The target is a DUF3368 domain-containing protein from a Euryarchaeota archaeon.

Target sequence: MKAVADASALLSLEYMGALEDTLGIADIYTTGSVEEELNEIAGFRDEKSGIAKKILTHISDGKIKRIEMKGEAYPVNVGMSQCLALCISAKIPVMLTDDTDASYHLGRIAAQKGIKMRMCASVLVELIRAGKMSPHAAKVKLDELIKKRSWESGIMEVLARRYLEDGEW

Starting binder: MSEELKKVIKEAKEKLSPEQFELLMKFLNESKLSDEDKVEFAKNILESDDDDFIKKMFKKIWGWFS

A model of the two together, with the target as the first chain:
């Protein structure tokens, strides 16, 4: 499986302890602007900074493939525009993001180009299908993600749980 | 908040169940979308022919076409 992941998706994957397993079943790509965002986050002194540093190690080791992209004129921030542009130019069929505003703005363009935009929770389904994770373990990791991202009682919890239960969206 | 957004929120409160309305409002309040984009989002949710509210929200947020 090939996917381009933005900073929000990479942070979510590490928050739930699934990033290493994901790298074992998928070719994950990202952009220079996402790396810059992670470097800014790594400069803080909180849990998020430690997670960003772990992700940056995977980029530096080549386990996450960083591609330098040049400006794009979509109605979102440069980082999100570059992720979608990478999907289109490299014919990578999936973009992973947990940023609902960016997904709303980019979704029509992505659909027109045959690019599927997915929540990072969709990776749990792929791990189950690959035999790398039990459904129970996936539910535990999703519970941790929802707590870490403070999604409780909100639309993101509802969507993420529905994705795991239904398996296709 | 714009007057158009206030009008569509009032319509949503009348048409949606209390649970559905609460979920819509959580998205709109957490979102950094402009008032114009929020109006478009809410109108699409209210006018969708899909019977499943959660599916409507998912499709609209992640760009699936019904």
């Amino acid at each position: 499986m090939k996917a381009v992941a933005d900073a929000s998706a990479l942070l979510s994957l590490e928050y739930m302890g699934a990033l290493e397993d994901t790298l074992g079943i998928a070719d994950i790509y990202t952009t220079g602007s996402v790396e810059e965002e992670l470097n800014e986050i790594a400069g803080f002194r909180d849990e998020k900074s430690g997670i960003a540093k772990k992700i940056l190690t995977h980029i530096s080791d080549g386990k996450i493939k960083r591609i330098e992209m040049k400006g794009e004129a979509y109605p979102v921030n440069v980082g999100m525009s570059q992720c979608l542009a990478l999907c289109i130019s490299a014919k990578i069929p999936v973009m992973l993001t947990d940023d609902t505003d960016a997904s709303y703005h980019l979704g029509r363009i992505a659909a027109q180009k045959g690019i599927k935009m997915r929540m990072c929770a969709s990776v749990l389904v792929e791990l189950i299908r690959a035999g790398k994770m039990s459904p129970h373990a996936a539910k535990v990791k999703l519970d941790e993600l929802i707590k870490k991202r403070s999604w409780e009682s909100g639309i993101m919890e509802v969507l993420a749980r529905r994705y795991l239960e239904d398996g296709e969206w | 908040m714009s007057e158009e957004l206030k009008k569509v929120i009032k319509e949503a409160k009348e048409k949606l169940s209390p649970e559905q309305f609460e979920l819509l409002m959580k998205f709109l309040n957490e979102s950094k979308l402009s008032d114009e984009d929020k109006v478009e989002f809410a109108k699409n949710i209210l006018e969708s022919d899909d019977d499943d509210f959660i599916k409507k929200m998912f499709k609209k947020i992640w760009g699936w076409f019904s």

All structures and binding effects described here are computed predictions, not measurements.

## Mutant 1: positions 37 and 41

The changes p.Asp37Gly and p.Phe41His both fall in the binder's third helix. Asp37 grazes the target's Tyr104 and His105, and Phe41 rests against that same tyrosine.

By the score, the mutant is far inferior to the starting design, which stays. No reliable binding arrangement emerges. Glycine may loosen the helix, and histidine may be too polar a partner for the tyrosine ring.

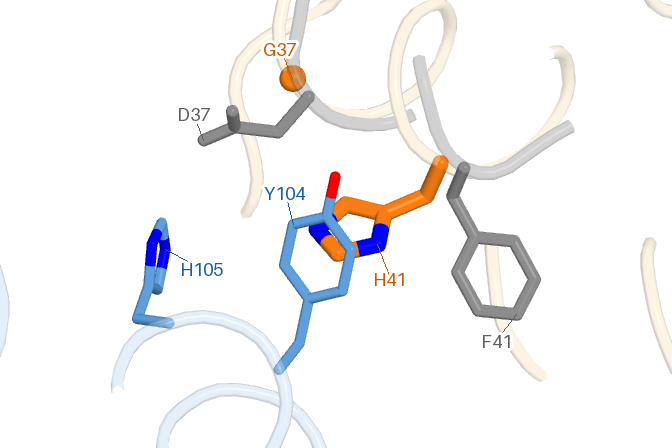
The binder's p.Phe41His and p.Asp37Gly, overlaid on the earlier pose near target Tyr104 and His105, with old side chains gray, new ones orange and target residues blue. Throughout, dashed lines are the polar contacts of just the one model drawn; the text follows the consensus of the predictions, so the two can differ.

## Mutant 2: positions 41 and 61

Here p.Phe41Tyr accompanies p.Ile61Val. Phe41 contacts target Tyr104, while Ile61, in the fourth helix, leans on target Thr100 and shares a backbone-to-backbone hydrogen bond with Tyr104.

The score rates this pair inferior, and neither change is kept. The complex cannot be modelled confidently, so either the added hydroxyl or the shortened side chain could be responsible.

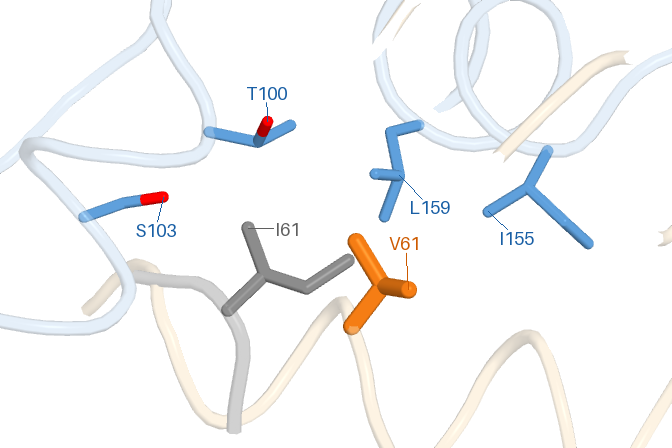
The binder's p.Ile61Val beside target Thr100, Ser103, Ile155 and Leu159.

## Mutant 3: positions 37 and 58

This mutant combines p.Asp37Asn with p.Phe58Trp. Asp37 lies at the edge of target Tyr104 and His105. Phe58, in the fourth helix, sits among target Met119, Leu159, Tyr163 and Trp169.

It is far inferior by the score, leaving the starting design in place. With no dependable pose, one can only suspect that tryptophan crowds this hydrophobic patch or that the aspartate's charge matters.

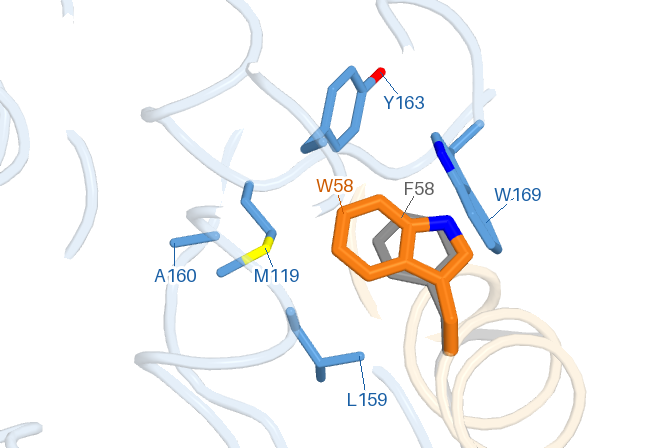
The binder's p.Phe58Trp, overlaid on the earlier pose, with target Met119, Leu159, Tyr163 and Trp169.

## Mutant 4: positions 39 and 54

The next changes are p.Val39Thr and p.Ile54Val. Val39, in the third helix, has no lasting contact with the target. Ile54, in the fourth, touches target Val158 and Arg162.

The mutant proves far superior by the score and becomes the best design so far. Thr39 also stays clear of the target, Val54 keeps only Arg162, and binder Glu40 loses its hydrogen bond to target Tyr104. These contacts do not explain the gain, and neither change can be credited alone.

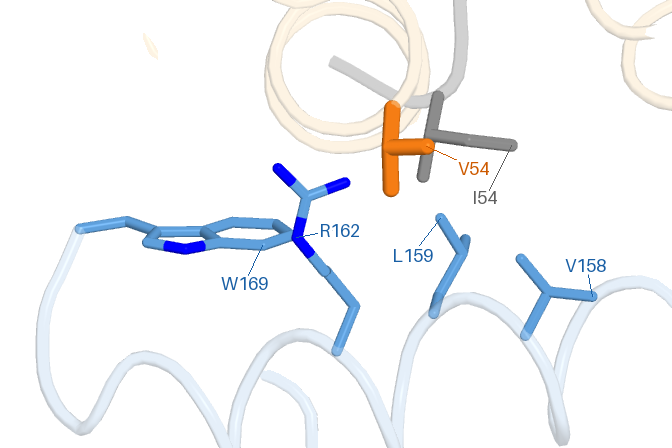
The binder's p.Ile54Val with target Val158, Leu159, Arg162 and Trp169.

## Mutant 5: positions 30 and 33

Two methionines enter through p.Glu30Met and p.Leu33Met. Glu30, in the second helix, lies against target Gly154 and Ile155 and hydrogen-bonds to the latter's backbone. The loop residue Leu33 nestles against target Asp101, Tyr104 and His105.

Far inferior by the score, the mutant is dropped. Its placement on the target is uncertain. Methionine is a poor substitute for glutamate as a hydrogen-bond acceptor and is floppier than leucine, and either could matter.

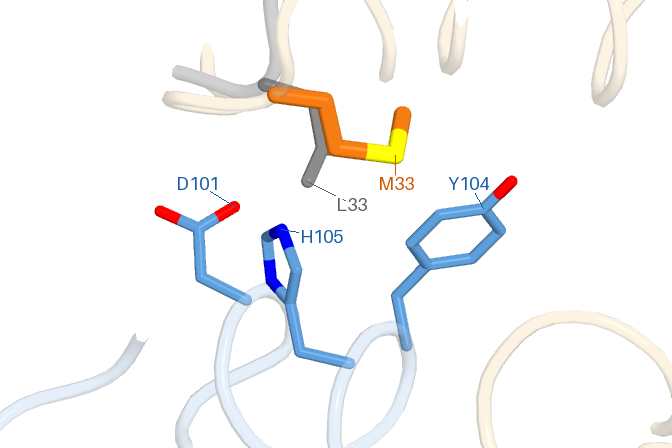
The binder's p.Leu33Met next to target Asp101, Tyr104 and His105.

## Mutant 6: position 23

The single change p.Leu23Ile alters a second-helix residue that touches target Ile155 and Val158.

The score finds it superior, and it joins Thr39 and Val54 in the best design so far. Ile23 contacts only Val158, which binder Val54 now reaches too. Moving the side-chain branch may let both helices settle more comfortably around that valine.

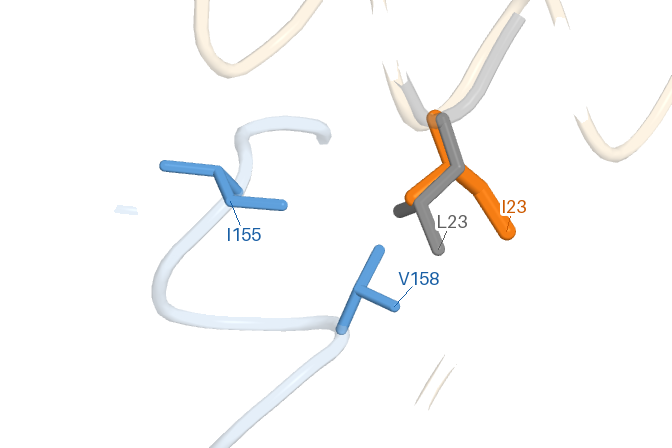
The binder's p.Leu23Ile with target Ile155 and Val158.

## Mutant 7: position 60

In the fourth helix, p.Lys60Val replaces a lysine that only brushes target Tyr104.

This mutant is far inferior by the score and is set aside. The binder adopts a different pose, with Val60 against target Thr100 and Tyr104 and its backbone hydrogen-bonded to Ser103. A hydrophobic side chain here may encourage a less favorable arrangement despite the added contacts.

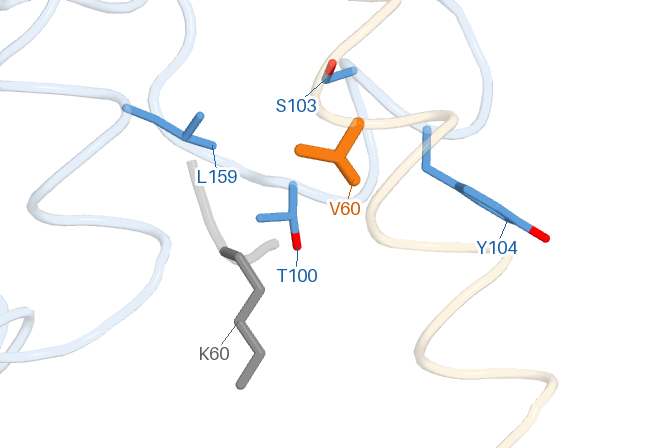
The binder's p.Lys60Val, with the old binder overlaid on the new pose, near target Thr100, Ser103, Tyr104 and Leu159.

## Mutant 8: positions 31 and 61

Now p.Ser31Lys is paired with p.Ile61Ala. Ser31, in a loop, hydrogen-bonds to target Asp101. Ile61 touches target Thr100 and bonds to Tyr104 through the backbone.

The score places the pair far below the best design so far, and this inferior mutant is discarded. No trustworthy pose is found. Lysine may be too long to reproduce the serine's bond, while alanine may leave a gap beside Thr100.

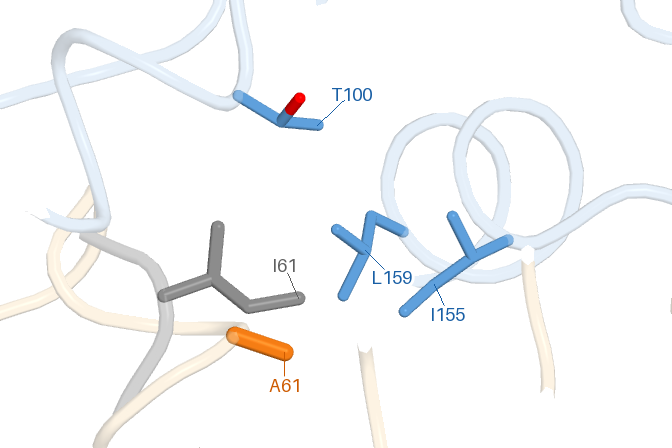
The binder's p.Ile61Ala with target Thr100, Ile155 and Leu159.

## Mutant 9: positions 30 and 41

The changes are p.Glu30Trp and p.Phe41Leu. Glu30 meets target Gly154 and Ile155, bonding to the Ile155 backbone, and Phe41 lies against target Tyr104.

By the score the result is far inferior, so both are dropped. Again the pose is unresolved. Tryptophan gives up the carboxylate and leucine the aromatic ring. Histidine, tyrosine and leucine at 41 all appear in inferior mutants, though always with a second change.

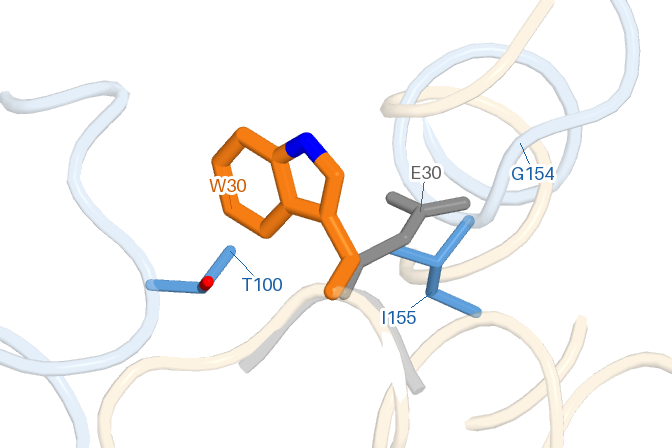
The binder's p.Glu30Trp, overlaid on the earlier pose, near target Thr100, Gly154 and Ile155.

## Mutant 10: positions 62 and 64

Two tryptophans are replaced in p.Trp62Phe and p.Trp64Asp. Trp62, in the fourth helix, contacts target Thr100, Ser103, Met117, Arg118, Met119, Met156 and Leu159, and hydrogen-bonds to Ser103 and the Thr97 backbone. Trp64, in the following loop, touches target Lys116 and Trp169 and bonds to the Met117 backbone.

Superior by the score, this becomes the best design so far. Phe62 retains Ser103, Met117 and Met119. Asp64 forms a salt bridge with target Arg118, against which binder Phe58 now rests. The charge pair, an easier fit for the smaller ring, or both may outweigh the lost contacts.

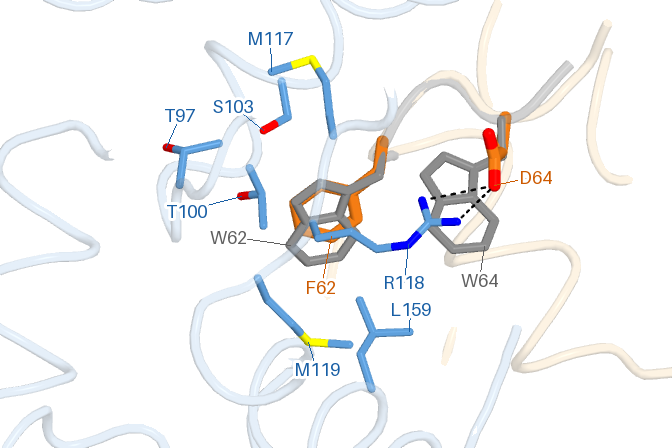
The binder's p.Trp62Phe and p.Trp64Asp with target Thr97, Ser103, Met117, Arg118 and Met119.

## Mutant 11: positions 26 and 31

This mutant carries p.Lys26Thr and p.Ser31Asn. Lys26, in the second helix, stretches along target Ser153, Gly154, Ile155 and Val158, bonding to the Ser153 backbone. Ser31 hydrogen-bonds to target Asp101.

The pair is far inferior by the score and is not retained. Thr26 loses steady contact, while Asn31 bonds to target Thr100 and the Asp101 backbone. Binder Glu30 loses its bond to target Ile155. Although hydrophobic contacts appear elsewhere, threonine is probably too short to secure this edge.

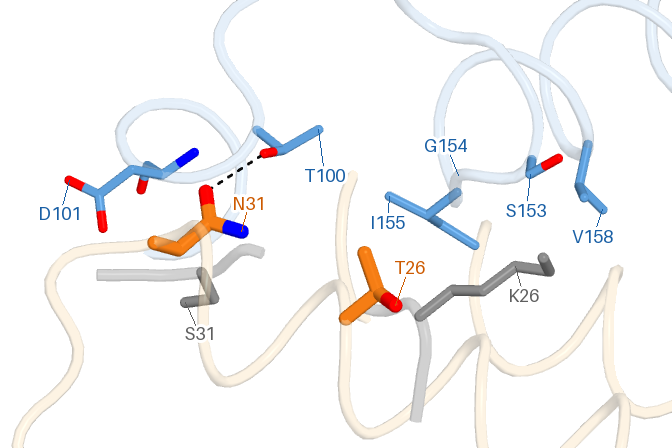
The binder's p.Lys26Thr and p.Ser31Asn with target Thr100, Asp101, Ser153, Gly154, Ile155 and Val158.

## Mutant 12: positions 57 and 61

Both p.Met57Leu and p.Ile61Ala lie in the fourth helix. Met57 skims target Ile155 and Leu159. Ile61 has its side chain on target Thr100 and its backbone bonded to Tyr104.

The score judges the mutant far inferior, and the best design so far stands. Leu57 sits more closely against Ile155 and Leu159. Ala61 keeps the backbone bond but loses Thr100, which binder Phe62 now touches, and binder Phe58 leaves target Arg118. Every mutant that shrinks Ile61 is inferior, suggesting its bulk matters, though none tests that alone.

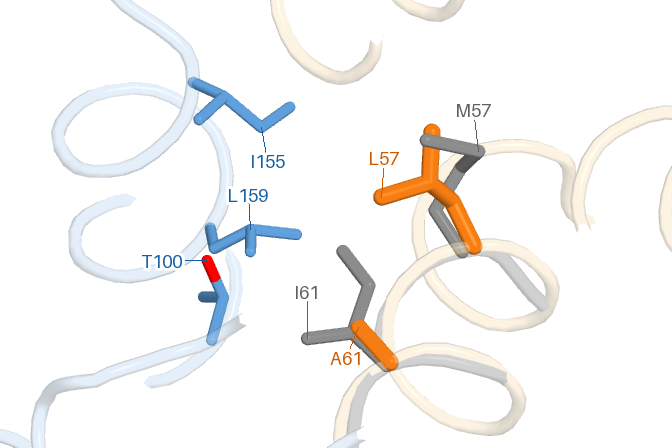
The binder's p.Ile61Ala and p.Met57Leu with target Thr100, Ile155 and Leu159.

## Mutant 13: positions 30 and 62

Here p.Glu30Met comes with p.Phe62Tyr. Glu30 touches target Gly154 and bonds to the Ile155 backbone. Phe62 contacts target Ser103, Met117 and Met119.

This combination is rejected as far inferior by the score. Met30 rests on target Thr100 and Ile155 without the hydrogen bond. Tyr62 bonds to the target's Thr97 backbone and adds Thr100 and Arg118 to its neighbors. Losing the glutamate's bond is a plausible cost, but the hydroxyl could also disturb the fit.

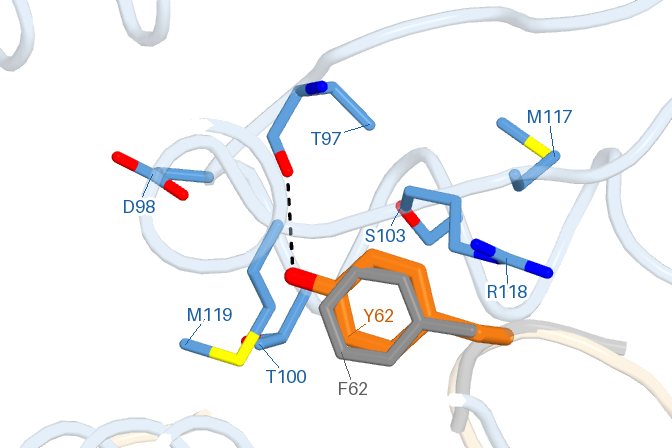
The binder's p.Phe62Tyr with target Thr97, Thr100, Ser103, Met117, Arg118 and Met119.

## Mutant 14: position 23

With p.Ile23Ser, a small polar residue replaces the isoleucine lying against target Val158.

By the score the mutant is far inferior, so Ile23 stays. Ser23 hardly reaches target Ile155 or Val158, and binder Lys26 loses both Val158 and its bond to the target's Ser153 backbone. Hydrophobic bulk at 23 seems to cover the valine and support the nearby lysine.

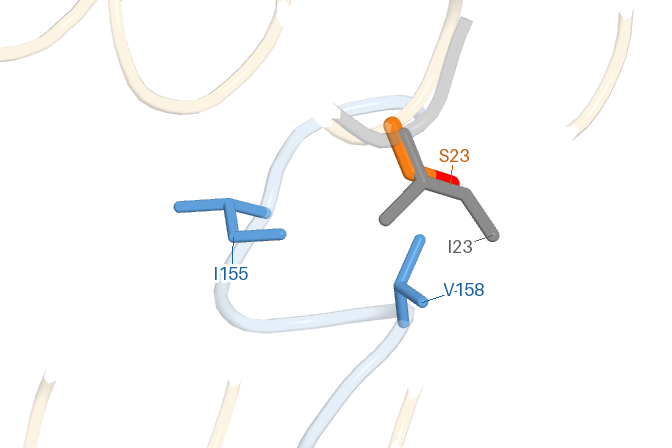
The binder's p.Ile23Ser with target Ile155 and Val158.

## Mutant 15: positions 27 and 32

The changes are p.Phe27Leu and p.Lys32Ala. Phe27, in the second helix, touches target Ile155. Lys32, in the next loop, bonds through its backbone to target Asp101.

The outcome is far inferior by the score, and neither is adopted. Both contacts survive, but binder Ile23 shifts from target Val158 to Ile155, and binder Lys26 loses some packing. Binder Lys55 also approaches the like-charged target Arg162. These small rearrangements may account for the decline.

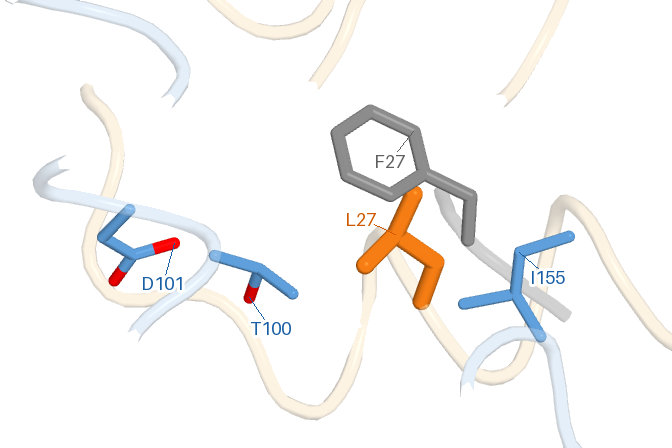
The binder's p.Phe27Leu with target Thr100, Asp101 and Ile155.

## Mutant 16: positions 54 and 64

This mutant joins p.Val54Ile, a return to the starting residue, with p.Asp64Asn. Val54 touches target Val158, Arg162 and Trp169, and Asp64 pairs with target Arg118.

It is inferior by the score and is not kept. Ile54 no longer contacts Trp169, and neutral Asn64 trades the salt bridge for a bond to the target's Met117 backbone. Either loss could weaken predicted binding.

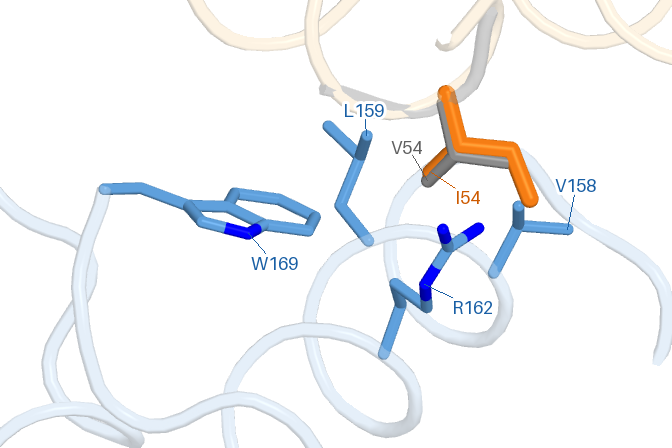
The binder's p.Val54Ile with target Val158, Leu159, Arg162 and Trp169.

## What the target wants

The overall best is mutant 10, carrying p.Leu23Ile, p.Val39Thr, p.Ile54Val, p.Trp62Phe and p.Trp64Asp. It is far superior to the start by the score, with a confidently predicted interface.

Final binder: MSEELKKVIKEAKEKLSPEQFEILMKFLNESKLSDEDKTEFAKNILESDDDDFVKKMFKKIFGDFS

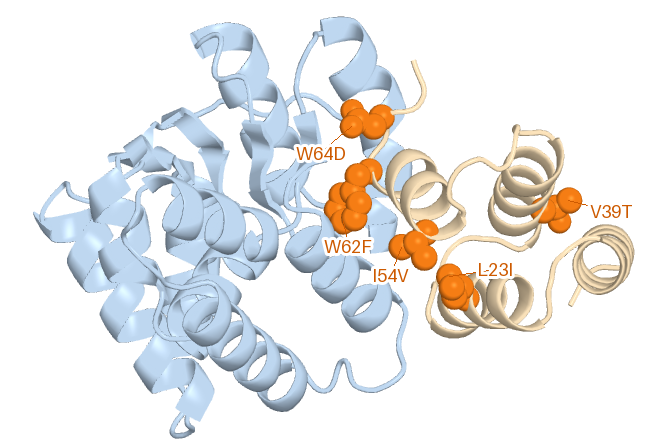
The final complex, with the target pale blue, the binder pale orange and side chains that differ from the start as orange spheres.

The predictions favor branched hydrophobic residues, Ile23 and Val54, around target Val158, and Phe27 on target Ile155. They favor Leu33 and Phe41 against target Tyr104, Ile61 against target Thr100, and phenylalanines at 58 and 62 around target Met119.

Among polar contacts, they favor a long Lys26 and an acidic Glu30 reaching the target backbone at Ser153 and Ile155, and a small Ser31 bonding to target Asp101. Binder aspartates 52 and 64 form modelled salt bridges with target Arg162 and Arg118.

The clearest things to avoid, each tested alone, are serine at 23 and valine at 60. Paired changes also argue against replacing Glu30 or Phe41 and against shrinking Ile61. Extra contacts alone do not ensure stronger predicted binding to this target.